The binder covers a surface of loops, short strand segments and helical residues on IscA, an Fe-S cluster assembly iron-binding protein from Micromonosporaceae. This surface mixes charged side chains, nonpolar patches and exposed backbone.

Target sequence: MSDSTRRRVTTALRSLGSTADGVADTLEAGGWRGLRHDAGACPVSLYLTAVVAGTRGAAVGSDQATVHPLDGPDAEVDLPLAVADFVVAFDRGAYPDLVVTDCDANGDPIDDGDR

The binder is a 94-residue minibinder that faces the target with its second and third helices.

Starting sequence: SFFFFLINSPSGYYYLYLSLKSAKEFLEKKEKKGEKLSKEEKELEKEGHIASSQLIIFVQKYVNFGIPPTEEEKEIFKESYELAKKLYEHMKKQ

In silico complex, binder last:
């Protein structure tokens, strides 16, 4: 069970691309936006939560991803180099277009200048 | 009520996310100092990451597509609110 989940997570991560910029392009094309400095809200974490079936959530650090299934043990995998490079660069602010836009009380996007 | 307004508003989910992020940062700082997290603290951090993923997926669905929260997402809001309280109470005891 956890071997199968680890394989699915690894396959999903490798599908993102072979370079940090390629990973970023894939995430942007899919609409996966997240927040910096949060392992649970990184764009890669949101992508995994959505594409790995039966997942409650994910946490992506600098060198590993953890997926939290609804049933069964957590699955931990090492990040492919391209994804690890992306994560570091994203947290440094290299991909501002992958940061989710804030909302006001009516659900409208808040202007970038307020961040 | 005001709680009902927040649970039906995308901004309520974002504000709750910010509270969660702030509350779990003390656990992240503890790890940066080289301190071991207890089993309870590891569970709180794990649940915090799960809640972050779930809350921000909803926020981005709204921003991208205007989709209102489902009943499941409203339950996630309620659970995340209780988690934020647990994290805050744990922080106060430190």
């Amino acid at each position: 069970m956890s071997d199968s989940t680890r394989r699915r997570v690894t396959t999903a991560l490798r599908s993102l691309g072979s370079t940090a910029d390629g990973v970023a392009d894939t995430l942007e094309a899919g609409g996966w936006r997240g927040l910096r400095h949060d392992a649970g809200a990184c764009p890669v974490s949101l992508y995994l939560t959505a594409v790995v079936a039966g997942t409650r959530g994910a946490a992506v650090g600098s060198d590993q991803a953890t997926v939290h299934p609804l049933d069964g043990p957590d699955a931990e995998v090492d990040l492919p180099l391209a994804v690890a490079d992306f994560v570091v660069a994203f947290d440094r602010g290299a991909y501002p277009d992958l940061v989710v836009t804030d909302c006001d009380a009516n659900g409208d996007p808040i202007d970038d200048g307020d961040r | 009520s005001f709680f009902f307004f927040l649970i039906n508003s995308p901004s309520g989910y974002y504000y709750l996310y910010l509270s969660l992020k702030s509350a779990k940062e003390f656990l992240e700082k503890k790890e940066k100092k080289g301190e071991k997290l207890s089993k309870e603290e590891k569970e709180l951090e794990k649940e915090g990451h799960i809640a972050s993923s779930q809350l921000i997926i909803f926020v981005q669905k709204y921003v991208n597509f205007g989709i209102p929260p489902t009943e499941e997402e409203k339950e996630i809001f309620k659970e995340s609110y209780e988690l934020a309280k647990k994290l805050y109470e744990h922080m106060k005891k430190q």

All structures and binding outcomes here are computational predictions, and none comes from an experiment. Each mutant is made from the working design, the best so far, and compared with it.

What happens with K46Q and I50M, both in helix 3?

Result: Predicted affinity falls sharply. K46 had a salt bridge to target D74, and I50 lay against target R56, G57 and H68. The mutant cannot be placed reliably, so its contacts are unknown and neither mutation can be singled out.

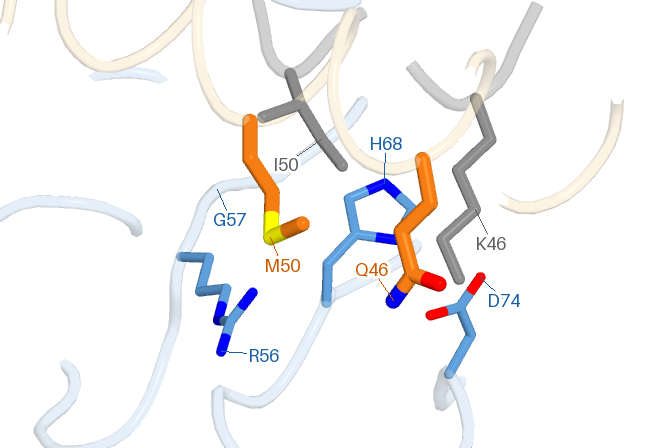
K46Q and I50M near target R56, G57, H68 and D74, with old side chains gray, new ones orange and target residues blue. Each close-up shows one of several predicted models, with close polar atoms joined by dashes; the text follows the consensus of the predictions, so the two can differ.

How does Y62H, in helix 3, fare?

Result: It is computed to be unfavorable. Y62 only grazes target C103 and G107, and the mutant's placement is uncertain, so the contacts offer no explanation.

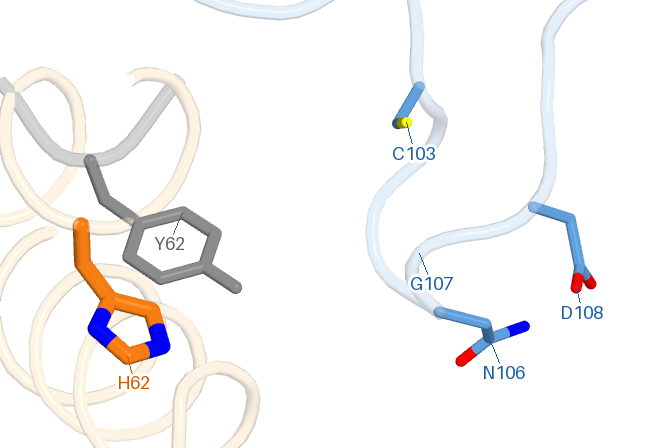
Y62H beside target C103 and G107.

What does E45L do in helix 3?

Result: Predicted affinity rises, and E45L enters the working design. Neither side chain holds a lasting contact with the target. Leucine may help the binder's own fold, but that is conjecture.

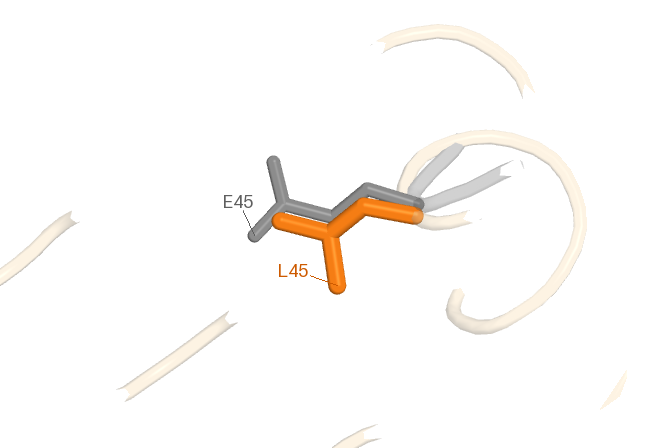
E45L, with no target residue close enough to draw.

What follows from I50Y, in helix 3?

Result: The mutant is far less likely to bind, by the model, and has no reliable bound arrangement. Both methionine and tyrosine have now appeared here in poor mutants, suggesting that the strand surface at target R56 and H68 suits compact isoleucine.

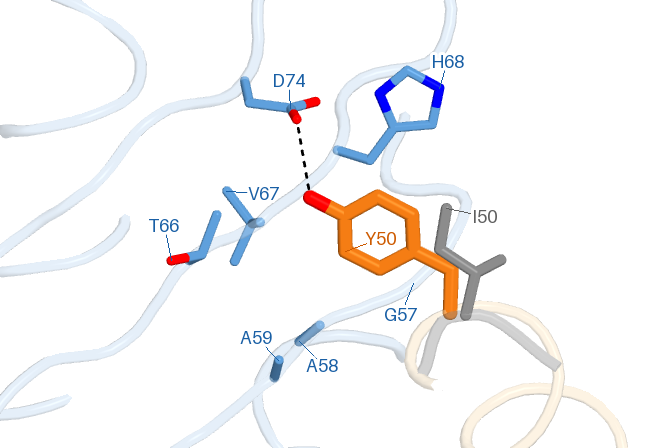
I50Y with target G57, A58, A59 and H68.

How does the binder respond to Y14I, in helix 2?

Result: The mutation is predicted to be very damaging. Tyrosine rested against target D102, whereas isoleucine finds no stable partner. A shorter, wholly nonpolar side chain probably cannot engage this acidic loop.

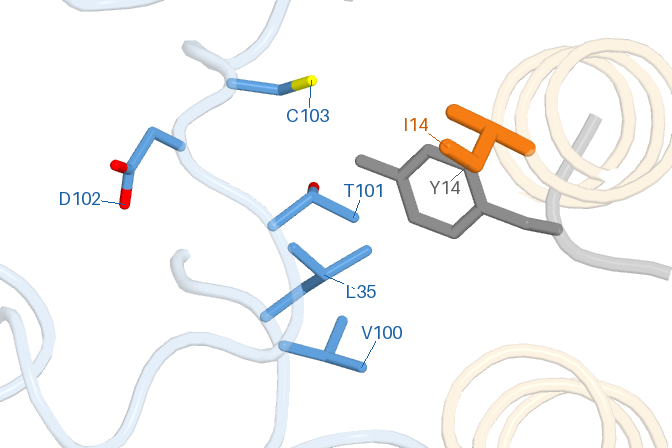
Y14I near target V100, T101 and D102.

What about Y14S with K21R, both in helix 2?

Result: Predicted affinity falls. S14 trades the contact with target D102 for a hydrogen bond to the backbone of target C103. R21 loses lysine's bond to the backbone of target R36 and approaches the like charge of target R115. Either change could be responsible.

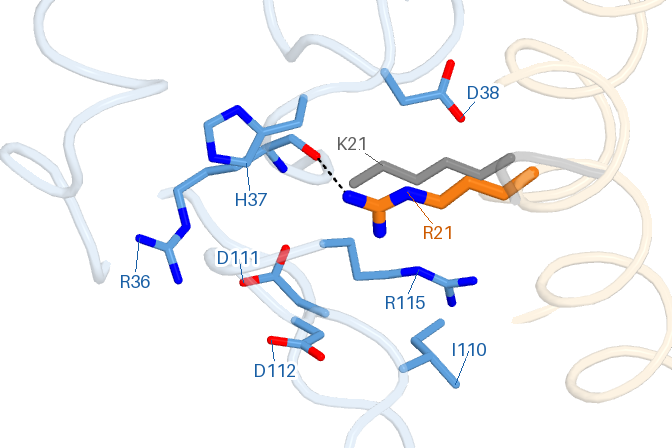
K21R among target R36, H37, D38 and R115.

What is the effect of H49N, in helix 3?

Result: It is computed to be unfavorable. Asparagine still meets target G40 and A59 but no longer A39, so the histidine ring may cover this patch of small residues better.

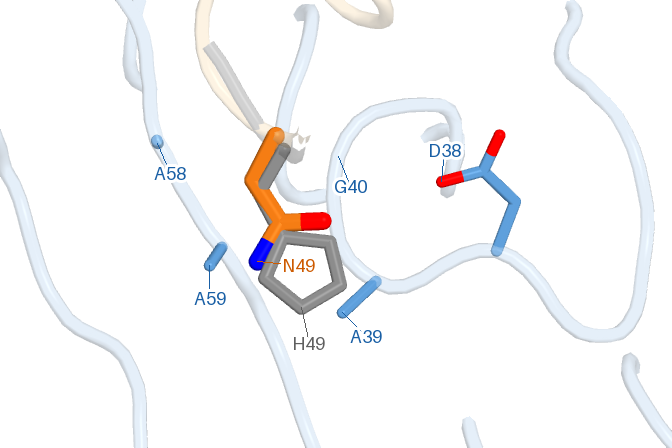
H49N with target A39, G40 and A59.

How do S9G, in a loop, and Y17Q, in helix 2, fare together?

Result: By the model, binding becomes less likely. Q17 stays against target L35 but gives up tyrosine's contacts with target A41 and D38, including a hydrogen bond. G9 loses a marginal touch on target A105 and may loosen the binder's loop. Their effects cannot be separated.

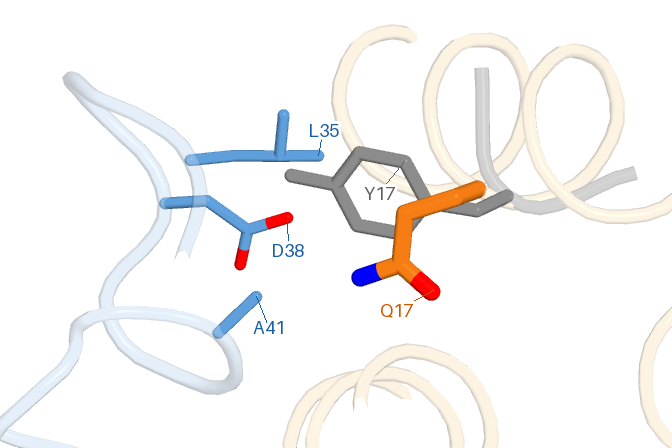
Y17Q beside target L35, D38 and A41.

What does Q54R do in helix 3?

Result: Predicted affinity drops steeply. Glutamine hydrogen-bonded to the backbone of target R56, while arginine sets a positive charge beside that residue's own. Repulsion may shift the helix, since binder I57 also leaves target L46 and T49.

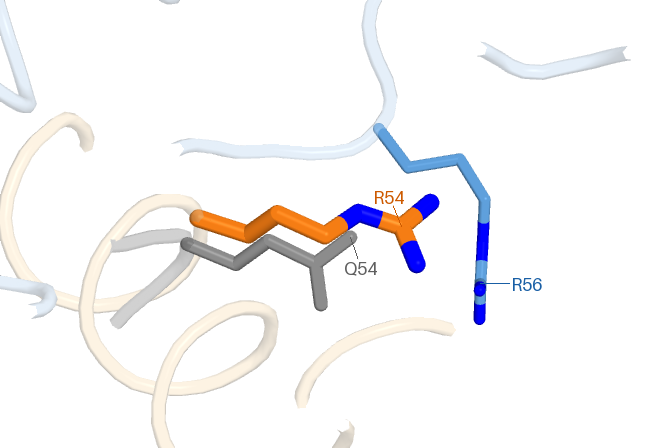
Q54R next to target R56.

What if Q54R comes with S11Y, in helix 2?

Result: The pair is computed to be strongly unfavorable. Y11 keeps serine's contact with target C103 and adds G107. R54 has no steady partner in place of glutamine's backbone bond, and binder I57 again leaves target L46 and T49. Q54R alone could account for the outcome.

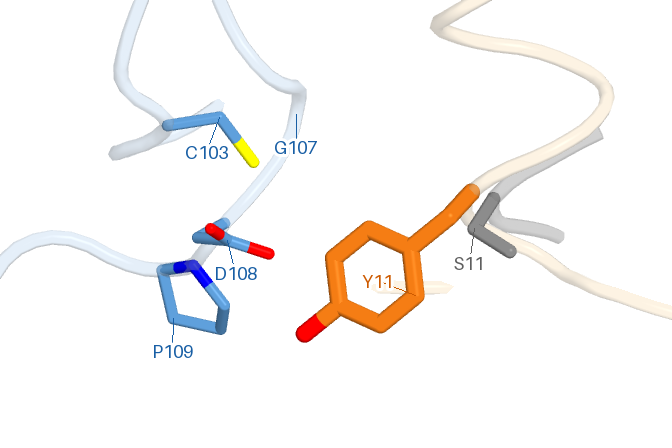
S11Y near target C103 and G107, with the old binder laid onto the new pose.

How does I56A, in helix 3, compare?

Result: It is predicted to be damaging. Isoleucine reached target L35 and L46, but alanine reaches only L46. In this design, the lost nonpolar contact with L35 may be the cost.

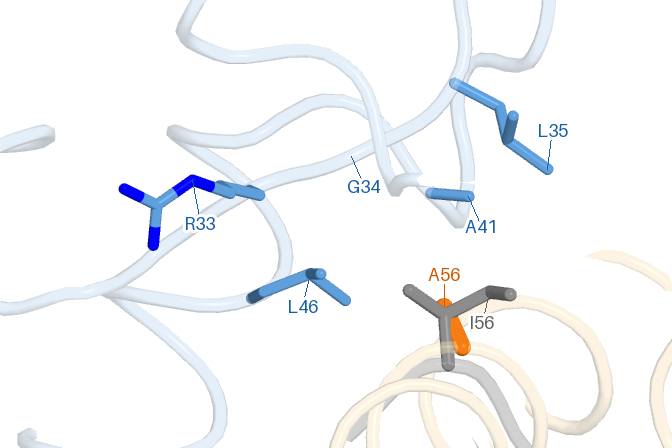
I56A with target L35 and L46.

What comes of Y17L in helix 2 with F58I in helix 3?

Result: The pair is computed to be favorable, and both are kept. L17 retains target L35 while giving up D38 and A41, and position 58 has no lasting target contact before or after. Binder L18 and K21 now meet target L35 as binder I56 leaves it. This repacking may help, though neither mutation is tested alone.

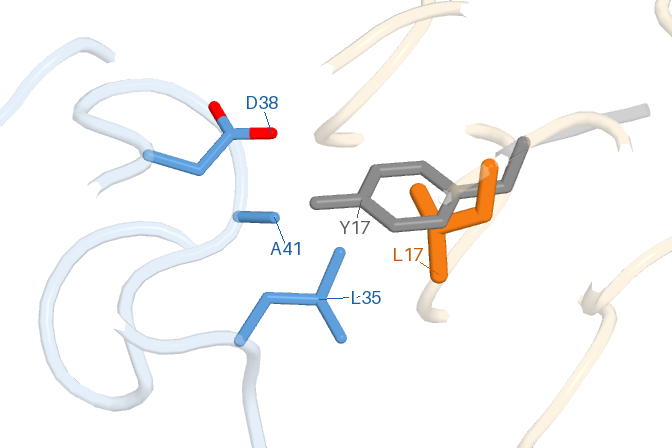
Y17L beside target L35, D38 and A41.

What happens with V59L, in helix 3?

Result: Predicted affinity rises, so V59L is carried forward. Both side chains merely brush target V100. The benefit may be indirect, as binder S11 gains a hydrogen bond to target D102 and binder Y14 settles against target T101.

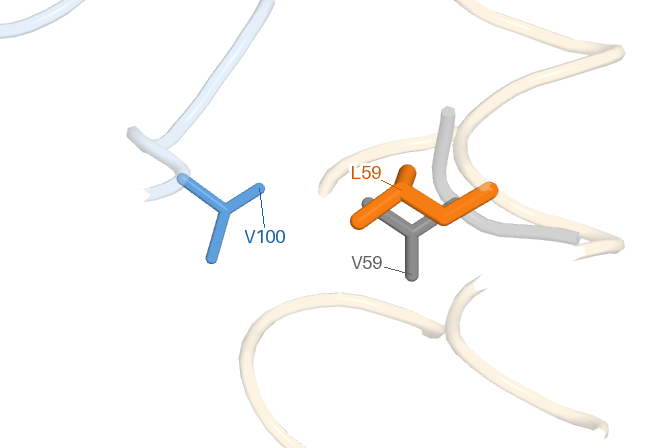
V59L near target V100.

How do S11Y and K24Y, both in helix 2, perform?

Result: Together they are predicted to be highly damaging. Y11 leans on target D104 and A105 instead of hydrogen-bonding to D102 and the C103 backbone. Y24 reduces the salt bridge with target D38 to a hydrogen bond. Both polar losses could matter.

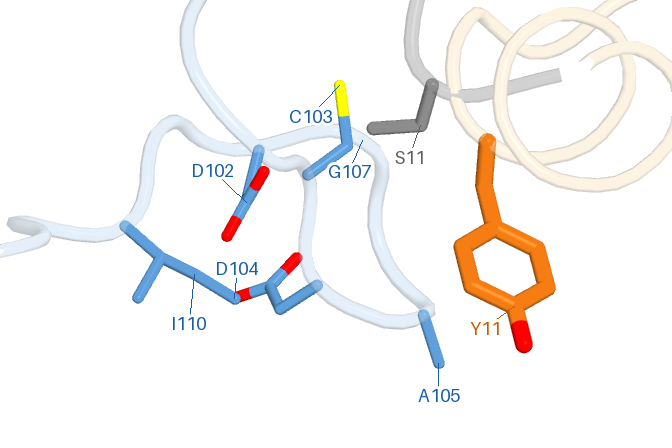
S11Y among target D102, C103, D104 and A105.

What about Y14K in helix 2 with F77Y in helix 4?

Result: This mutant is less likely to bind, by the model. K14 keeps target V100 and forms a salt bridge with D102, but lacks the ring's packing against T101 and D102. Binder S11 and Y15 also lose their hydrogen bonds to target D102. Charge pairing seems a poor substitute, although position 77, off the interface, may contribute.

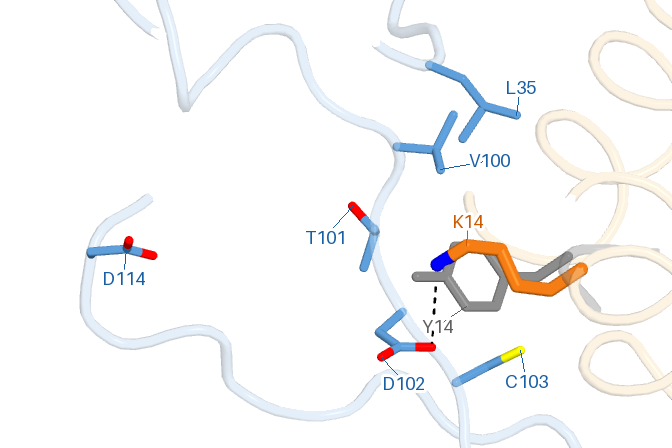
Y14K with target V100, T101 and D102.

What does K24H do in helix 2?

Result: Predicted affinity falls a long way. Histidine, mostly neutral, offers target D38 a hydrogen bond in place of a salt bridge, as tyrosine did. This isolated mutation suggests that lysine's charge is what counts.

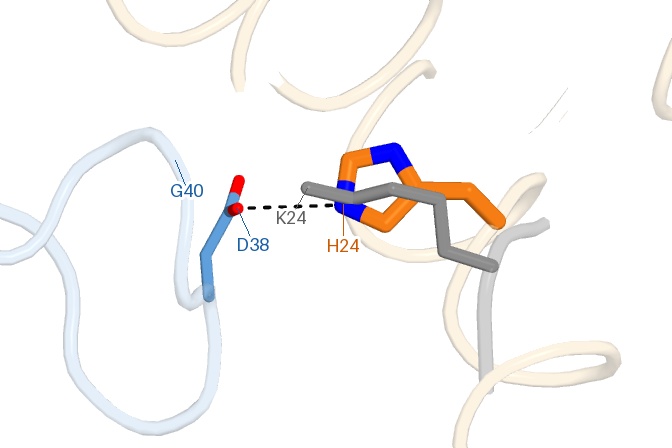
K24H near target D38 and G40.

How do K46E and N64S, both in helix 3, fare?

Result: The combination is computed to be unfavorable. E46 still lies against target H68, but the salt bridge to target D74 becomes a meeting of negative charges. That is a plausible cause, though S64 also loses faint contacts with target G31 and R33.

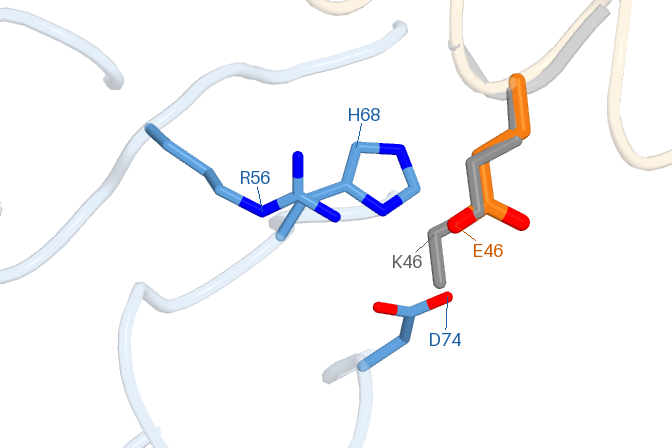
K46E with target R56, H68 and D74.

What is the effect of Q60R, in helix 3?

Result: It is predicted to be advantageous and joins the working design. Glutamine by now only skimmed the target. Arginine hydrogen-bonds to the backbone of target G30 and G31 and lies against W32, probably helped by its length and its flat, donor-rich tip.

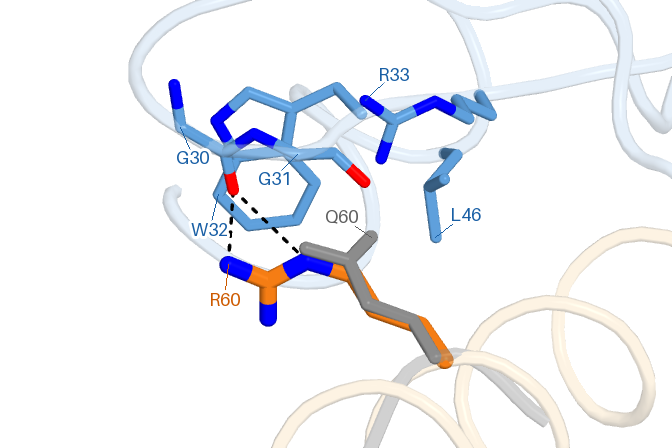
Q60R beside target G30, G31 and W32.

What follows from Y15F in helix 2 with I56G in helix 3?

Result: By the model, binding becomes more likely, and both are kept. F15 stays against target D102 without tyrosine's hydrogen bond. Isoleucine met target G34, A41 and L46, while glycine hardly reaches L46. Binder L17 now contacts target L35, and binder S52 contacts target A41, perhaps reflecting a closer fit. Unlike in the I56A mutant, position 56 had no contact with target L35 to lose, which may reconcile the outcomes, but Y15F could equally supply the gain.

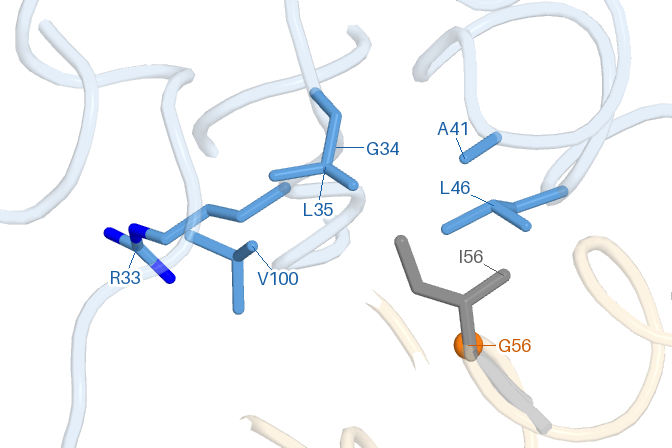
I56G among target G34, L35, A41 and L46.

The best design overall carries Y15F, Y17L, E45L, I56G, F58I, V59L and Q60R. Its predicted affinity is far above the start's, and its interface is modelled with confidence.

Final sequence: SFFFFLINSPSGYYFLLLSLKSAKEFLEKKEKKGEKLSKEEKELLKEGHIASSQLGIILRKYVNFGIPPTEEEKEIFKESYELAKKLYEHMKKQ

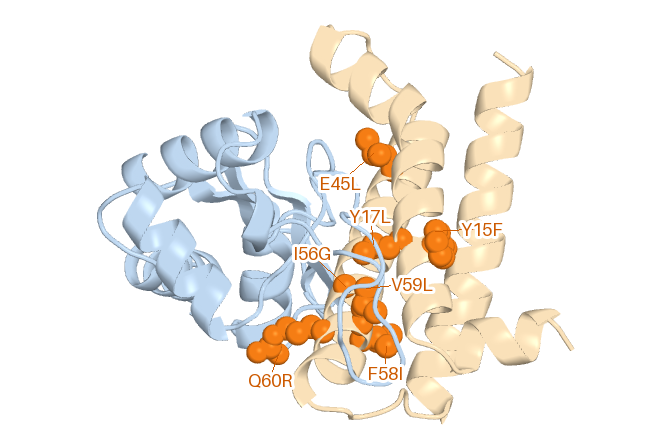
The whole final complex, with the target pale blue, the binder pale orange and side chains that differ from the start as orange spheres.

The predictions favor a binder that answers the target's aspartates with lysines, K24 for target D38 and K46 for target D74. Along helix 3, they favor histidine at 49 over target A39 and G40, isoleucine at 50 on the strands, and a nonpolar I57 near target T49. Exposed target backbone is met by hydrogen-bonding side chains: binder K21 at target R36, S53 at target G40 and A58, Q54 at target R56, and the long R60 at target G30.

On helix 2, a small polar S11 and aromatic rings at 14 and 15 appear to suit the loop around target D102, while leucines at 17 and 18 cover target L35. Leucine is also favored at binder positions 45 and 59, despite little direct contact, and the best size at 56 may depend on its neighbors. The predictions argue against removing the charge at 24, reversing it at 46, putting tyrosine at 50, giving up the ring at 14, or placing arginine at 54 beside target R56.